The target is a DUF1508 domain-containing protein from Actinophytocola.

Target sequence: MTPRFRFRRLPDGTIGWMLLGGNNRLIGMAATGSPTPAKAVSGAERAREVVATADITFMVADDRLWYWRIHDAGVLIAVSASGFARRLDALRAAKRFIRAATTAHVQLGVVTVPDRVRERPGPSRTGTR

Starting nanobody, numbered sequentially along the chain: QVQLQESGGGLVQAGGSLRLSCAASGTTFAFLIMGWYRQAPGKERELVAGIQLDGSTNYADSVKSRFTISRDNAKNTVYLQMNSLKPEDTAVYYCAAIPLGSNGRDYWGQGTQVTVSS

In silico complex, binder last:
Amino acid sequence: MTPRFRFRRLPDGTIGWMLLGGNNRLIGMAATGSPTPAKAVSGAERAREVVATADITFMVADDRLWYWRIHDAGVLIAVSASGFARRLDALRAAKRFIRAATTAHVQLGVVTVPDRVRERPGPSRTGTR
Amino acid sequence: QVQLQESGGGLVQAGGSLRLSCAASGTTFAFLIMGWYRQAPGKERELVAGIQLDGSTNYADSVKSRFTISRDNAKNTVYLQMNSLKPEDTAVYYCAAIPLGSNGRDYWGQGTQVTVSS
Repeated sequence: MTPRFRFRRLPDGTIGWMLLGGNNRLIGMAATGSPTPAKAVSGAERAREVVATADITFMVADDRLWYWRIHDAGVLIAVSASGFARRLDALRAAKRFIRAATTAHVQLGVVTVPDRVRERPGPSRTGTR
Repeated sequence: QVQLQESGGGLVQAGGSLRLSCAASGTTFAFLIMGWYRQAPGKERELVAGIQLDGSTNYADSVKSRFTISRDNAKNTVYLQMNSLKPEDTAVYYCAAIPLGSNGRDYWGQGTQVTVSS
């Protein structure tokens, strides 16, 4: 399966890109959202152009996992979606992201993420589409 | 397991202030993107305020200049400062976020009631 940029509405109401690889696995995502779908598409296309020459940095979060981050000219553009036990694993994942992003299609359309707000307030935790 | 919990709601007279908090448990709180929503009885849920990882913010027109969203990464908490409250602000307020380690999955809190009396 060819890698692709997919777009979704983020919790702050903006639109962000996600890079999906084989078997619809999320490889990485935009560091910031855009106010419109057109700007989010332009953001993904820009990321595709620049990631091969971008800077990779790492952070260790409170969960003791490593997360990769990618910067274009000092501006944070992409972040890992998951954490890694070792820094080397995060580095390998960042390189996989870069390889996939440079060949990715833009998949048009803003997808709806599954709604996790419960049907009623309280302890019941049921998701809806 | 990631959980978000809102607090700080309550009953307040018009013109008053409240500060809502959204605390995360079960993960590190270096959020990528986070938002506050509200839902009044019989109405659709609406975005109130959002904040991105770089600190950029956005607000619904109905609350602009009265509400301020902010974050404190050291406390794993996002705040909504609500000033000059109006009866129209009465609603259940929810936080939503994409936490680190969530594989791009958003999480929602259970909500906190805000009631503004006239």

All structures and binding outcomes described here are predicted by computation, and none has been measured.

The first mutant carries G35L in CDR1, where the binder's Gly35 only grazes target Pro11 and Asp12. It scores far below its parent, the starting nanobody, which is retained. The mutant cannot be placed on the target with confidence, perhaps because a leucine side chain takes up room that this target loop needs.

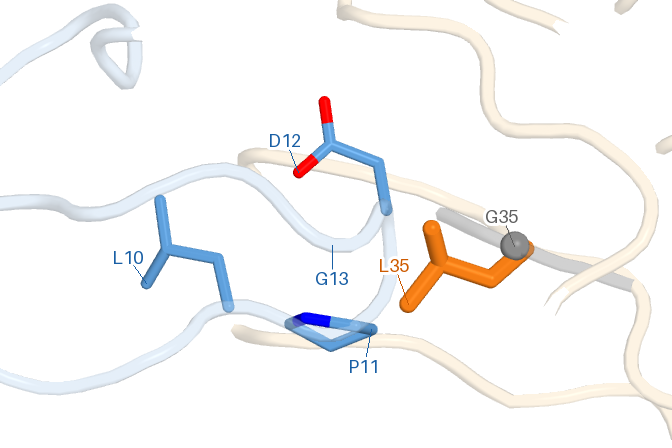
G35L overlaid on the parent's pose, with the old residue in gray, the new one in orange and target Leu10, Pro11, Asp12 and Gly13 in blue. Throughout, dashed lines are the polar contacts of just the one model drawn; a bond that most other predictions lack is treated as absent in the text.

F29L/D106E alters Phe29 in CDR1, which has no consistent target contact, and Asp106 in CDR3, which forms a salt bridge with target Arg8 and rests against Pro11. The modelled interaction gets stronger, and this mutant becomes the parent. Leu29 meets target Ala61 and Tyr67, while Glu106 keeps both contacts of the aspartate and adds a backbone hydrogen bond to target Arg116. Elsewhere, binder Leu100 reaches target Val79, and binder Ser102 pairs its backbone with that of target Ala81. The new nonpolar contacts and the longer acidic side chain could each contribute, but this mutant does not separate them.

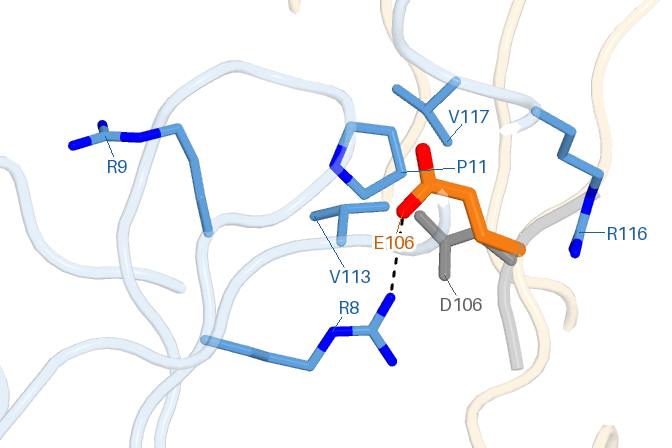
The D106E change, shown with target residues including Arg8, Pro11 and Arg116.

A96I replaces a CDR3 alanine that lies just within reach of target Pro11. The change is predicted to impair binding and is not kept. Ile96 makes fuller contact with the proline, so the contacts alone do not explain the loss. A bulky, branched side chain may be hard to accommodate at the base of CDR3.

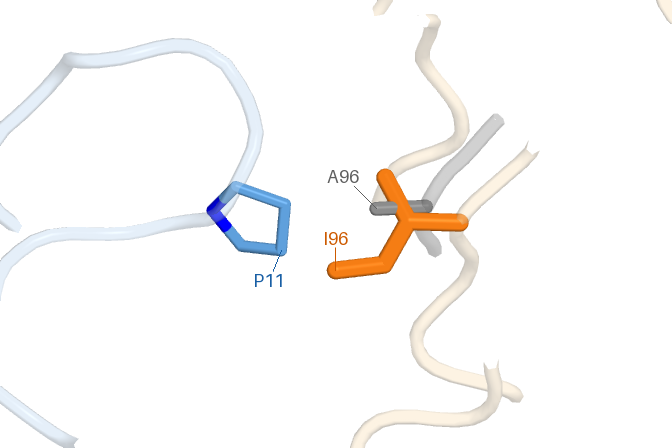
A96I beside target Pro11.

In I98A, the residue replaced is a CDR3 isoleucine that sits against target Pro11. This mutant scores far below the parent. Ala98 still touches the proline, but the binder shifts and its Leu29 loses target Tyr67. The bulk of isoleucine probably helps to seat the nanobody in a way that a single methyl group cannot.

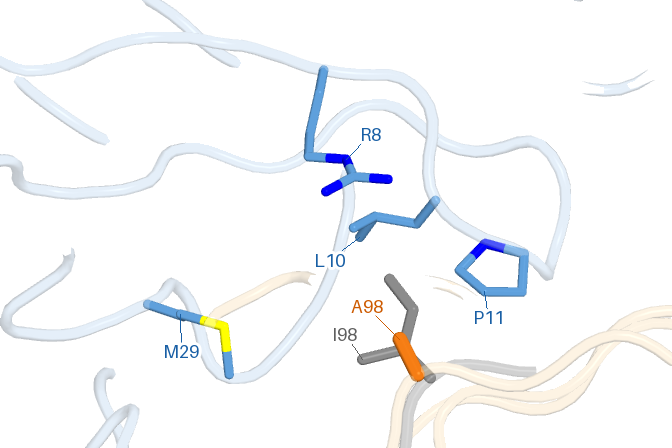
I98A with target Arg8, Leu10, Pro11 and Met29.

A97L changes the neighboring CDR3 residue, which has only marginal contact with target Pro11. The modelled interaction gets weaker. Leu97 engages the proline no more than alanine does, and although binder Leu100 gains target Tyr67, CDR1 loses the contacts of Thr28 with target Asp62 and of Leu29 with Tyr67. The added bulk may disturb the arrangement of the binder's loops.

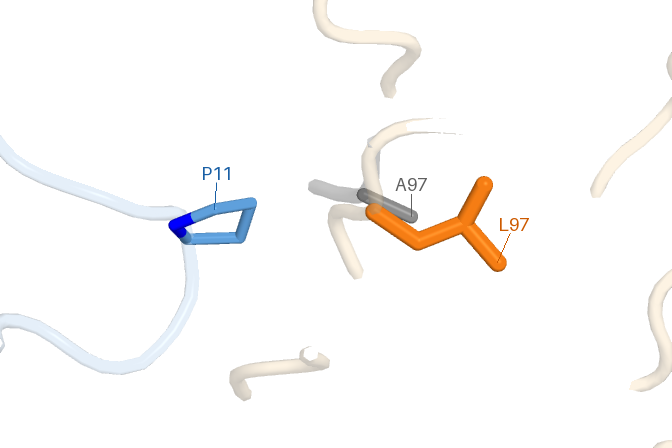
A97L near target Pro11.

M34W/G104V combines a change at CDR1 Met34, which skims target Pro11 and Asp12, with one at CDR3 Gly104, whose backbone hydrogen-bonds to target Arg8. The pair is predicted to impair binding severely. Trp34 only brushes Asp12, whereas Val104 keeps the hydrogen bond and lies against target Arg8, Met18, Leu26 and Met29. However, binder Leu100 takes over target Tyr67 from Leu29, and binder Ser102 loses its backbone bond to target Ala81. Tryptophan may crowd the nanobody's interior, or valine may restrict a turn that relies on glycine; neither change can be singled out.

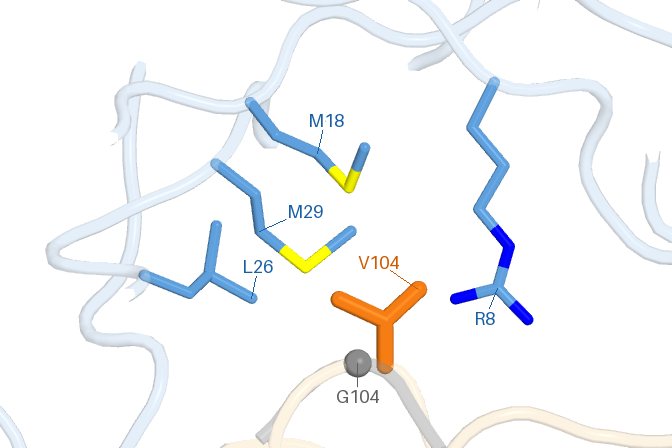
The G104V change among target Arg8, Met18, Leu26 and Met29.

I33T/G50I alters CDR1 Ile33, which lies across target Leu10, Pro11 and Asp12, and CDR2 Gly50, which is at the edge of contact with Asp12. The mutant scores far below the parent and yields no reliable binding geometry. Threonine makes a largely nonpolar contact more polar, and isoleucine adds bulk beside the target loop, so either or both could be responsible.

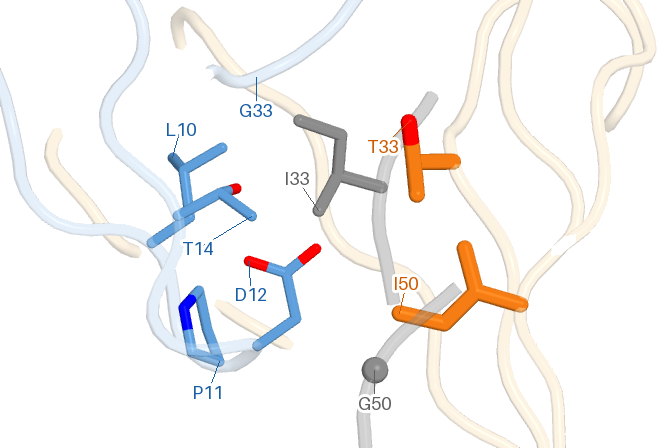
I33T/G50I with target Leu10, Pro11, Asp12, Thr14 and Gly33.

M34V changes binder Met34 alone, a residue in slight contact with target Pro11 and Asp12. It is predicted to improve binding and is carried forward, making the parent F29L/M34V/D106E. Val34 is just as peripheral to the target, and no new contact accounts for the gain. This position usually points into the nanobody core, where a compact, strand-favoring valine might steady the neighbors that face the target.

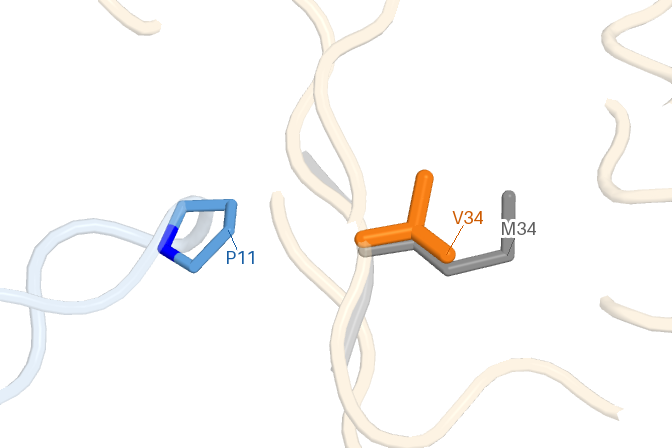
M34V near target Pro11.

G35N puts a polar side chain on binder Gly35, which lightly touches target Pro11 and Asp12. The modelled interaction gets much weaker, and no dependable complex emerges. Because asparagine and leucine fare alike despite their different polarity, lack of space is the likely cause.

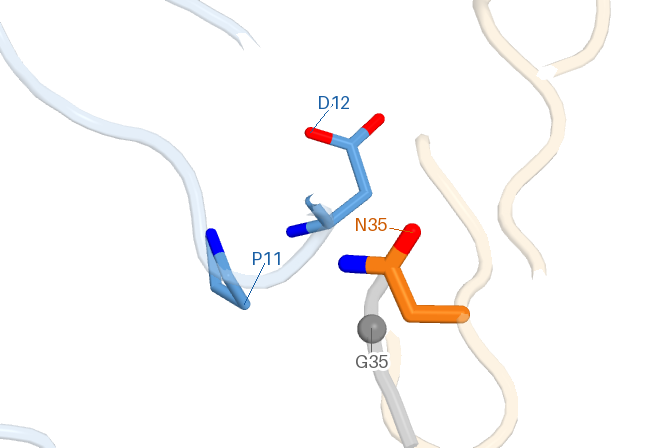
G35N beside target Pro11 and Asp12.

E106D restores the starting residue in place of binder Glu106, which pairs with target Arg8 and leans on Pro11. The reversion scores below the parent, so glutamate stays. Asp106 forms salt bridges with both Arg8 and Arg118 of the target but leaves Pro11, and the binder shifts. Its Leu100 gains target Tyr67, while Thr28, Leu29 and Leu32 of CDR1 lose target Asp62, Tyr67 and Met29, respectively. This comparison isolates a benefit of glutamate, whose extra methylene probably lets it reach Arg8 with CDR1 still in place.

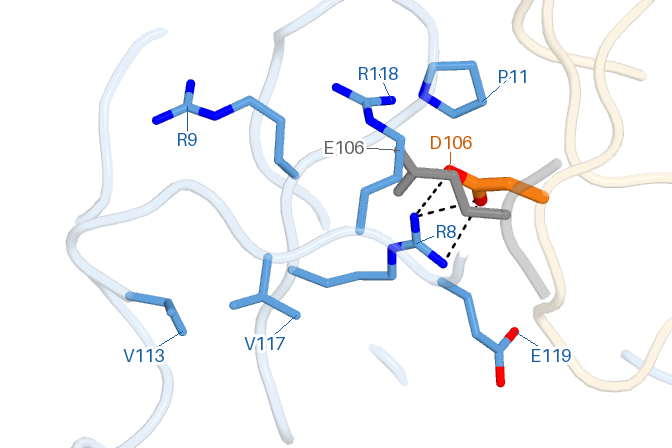
E106D with target residues including Arg8, Pro11 and Arg118.

I98D introduces a charge where binder Ile98 rests on target Pro11. A large impairment of binding is predicted. Asp98 retains the proline contact and forms a salt bridge with target Arg8, but the backbone of binder Gly104 loses its bond to that arginine. Binder Leu32 parts from target Met29, and target Tyr67 passes from binder Leu29 to Leu100. Together with I98A, this suggests that position 98 needs nonpolar bulk, for which an extra ion pair is no substitute.

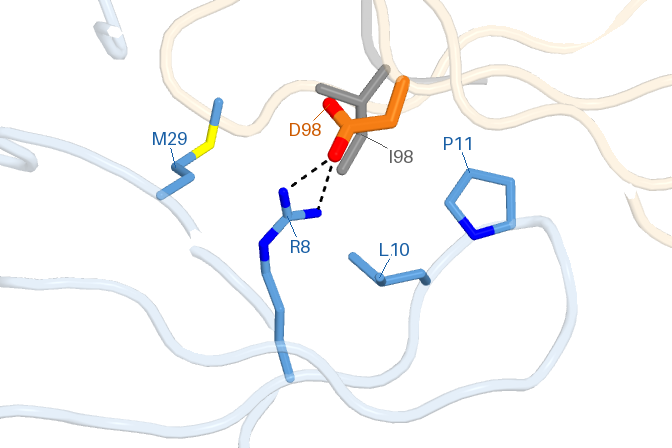
I98D with target Arg8, Leu10, Pro11 and Met29.

G50D replaces the CDR2 glycine that just reaches target Asp12. Relative to the parent, the modelled interaction is far weaker, and the binder's placement becomes uncertain. Aspartate may both crowd the target loop and repel the carboxylate of Asp12.

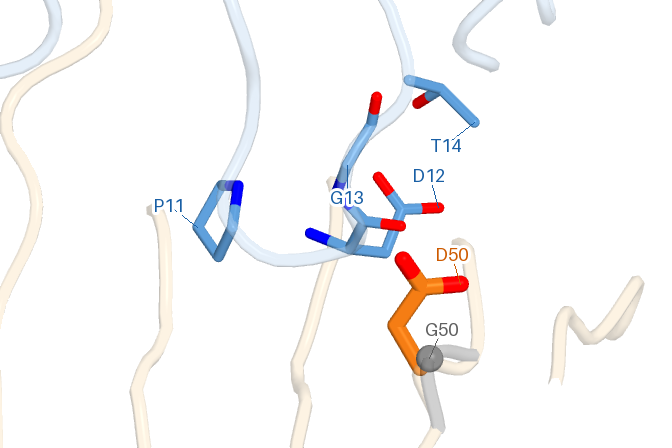
G50D overlaid on the parent's pose, with target Pro11, Asp12, Gly13 and Thr14.

I33V shortens by one carbon the CDR1 side chain that spans target Leu10, Pro11 and Asp12. The mutant scores above the parent and replaces it. Val33 preserves all of these contacts, and the one addition elsewhere brings binder Arg105 close to target Arg116, a pairing of like charges that does not explain the gain. Valine may simply fit the loop with less crowding while remaining nonpolar.

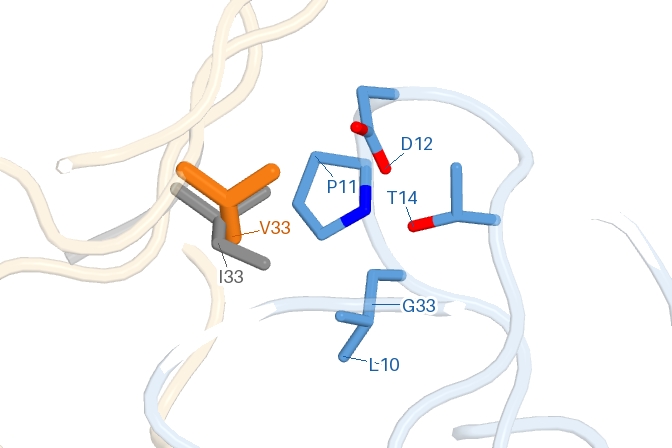
I33V with target Leu10, Pro11, Asp12, Thr14 and Gly33.

G50V places an uncharged, branched residue at binder Gly50, which has only a glancing contact with target Asp12. The change is predicted to impair binding greatly, leaving no well-defined complex. Since valine carries no charge, repulsion cannot be the general explanation at this position. A shortage of room fits valine, aspartate and the earlier double mutant containing isoleucine.

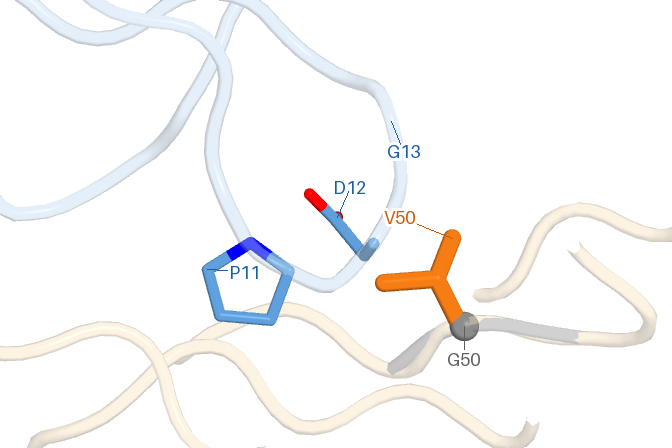
G50V overlaid on the parent's pose, with target Pro11, Asp12 and Gly13.

T28A trims a CDR1 threonine that lies against target Asp62. The mutant scores about level with the parent, which is kept. Ala28 has no persistent target contact, and binder Arg105 is no longer close to target Arg116. The threonine contact appears to matter little, although relief of charge repulsion could be masking a small loss.

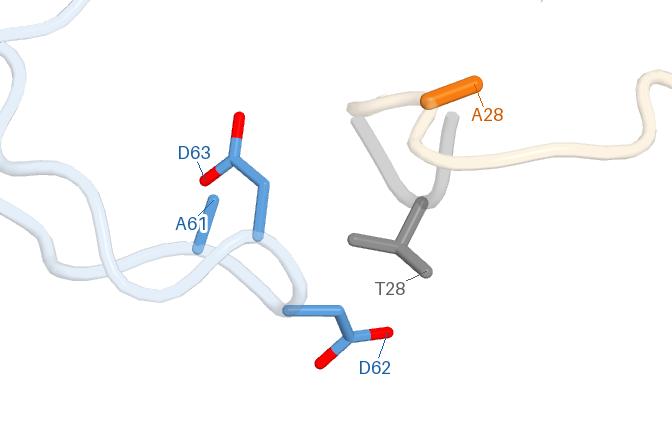
T28A near target Ala61, Asp62 and Asp63.

V33L/Q52K alters binder Val33, which covers target Leu10, Pro11 and Asp12, and CDR2 Gln52, which touches target Thr32 and hydrogen-bonds to Asp12 and to the backbone of target Gly33. The modelled interaction gets much weaker. The binder adopts a different pose, in which Leu33 loses Leu10 and Lys52 merely rests against Asp12, with no salt bridge and none of the glutamine's hydrogen bonds. Loss of those bonds and the different shape of leucine are both plausible causes, and their effects cannot be told apart.

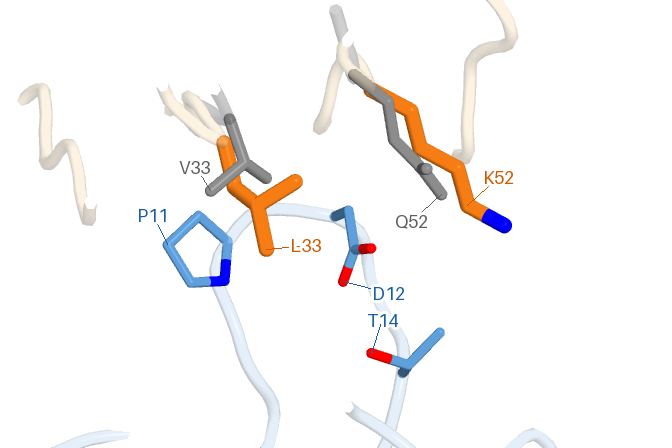
V33L/Q52K with the parent overlaid on the mutant's pose, showing target Pro11, Asp12 and Thr14.

L53S/G104S puts serine at CDR2 Leu53, which brushes target Ala31 and Leu76, and at CDR3 Gly104, whose backbone bonds to target Arg8. This mutant scores below the parent and is not kept. Ser53 hydrogen-bonds to the backbone of Ala31, while Ser104 keeps the backbone bond, adds a side-chain bond to Arg8 and touches target Met29. The binder shifts, however: its Leu29 moves from target Ala61 to Asp63, its Leu32 leaves target Ala31, and its Leu100 trades target Val79 for Met59 and Tyr67. The new hydrogen bonds seem not to repay the rearranged packing, though which serine is responsible is unresolved.

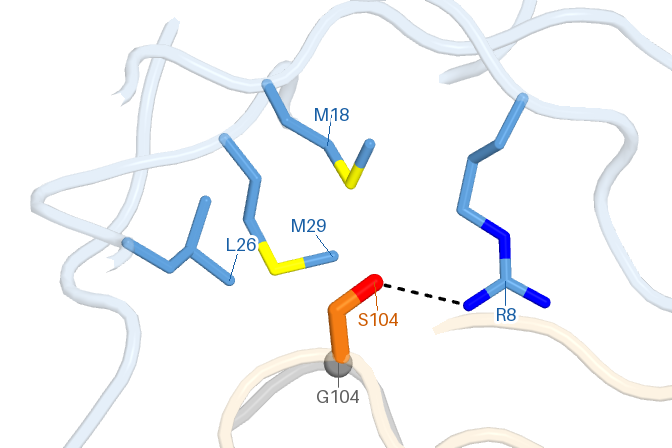
The G104S change among target Arg8, Met18, Leu26 and Met29.

The best design in the series is F29L/I33V/M34V/D106E, which scores far above the starting nanobody and has a confidently predicted interface.

Final sequence: QVQLQESGGGLVQAGGSLRLSCAASGTTLAFLVVGWYRQAPGKERELVAGIQLDGSTNYADSVKSRFTISRDNAKNTVYLQMNSLKPEDTAVYYCAAIPLGSNGREYWGQGTQVTVSS

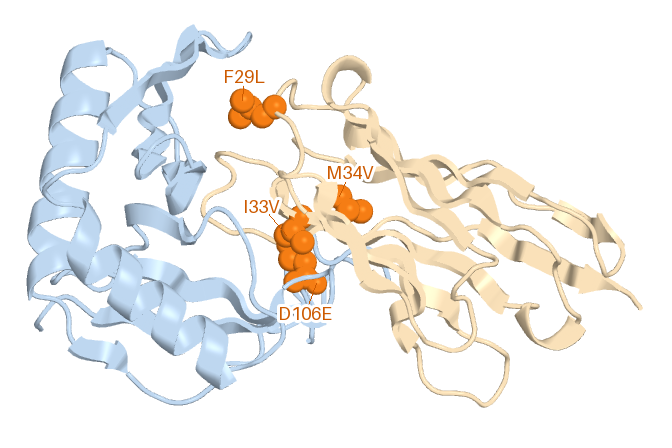
The whole final complex, with the target in pale blue, the binder in pale orange and the side chains changed by F29L/I33V/M34V/D106E as orange spheres.

The predictions favor a binder that fits closely around target Pro11 and Asp12. On the binder, this means branched nonpolar residues at positions 33 and 98, with valine preferred to isoleucine at 33 and isoleucine much preferred to alanine or aspartate at 98. It also means glycine at 35 and 50, where no side chain tried is tolerated, and valine rather than methionine at 34. Binder Tyr37, Leu47 and Gln52 complete the modelled contacts with this loop, and binder Arg45 pairs with target Asp115, though none is tested alone.

At target Arg8, the favored arrangement is a salt bridge from glutamate rather than aspartate at binder position 106, alongside a backbone bond from Gly104. The best design also sets Leu29 against target Ala61 and Tyr67, Leu32 against target Met29 and Ala31, and Leu100 against target Val79, with the backbones of Ser102 and Asn103 bonded to target Ala81. The individual worth of these contacts is unknown, whereas binder Thr28 appears dispensable. The predictions argue against added bulk at binder positions 35, 50, 96 and 97, and against new salt bridges or hydrogen bonds that come at the expense of existing packing.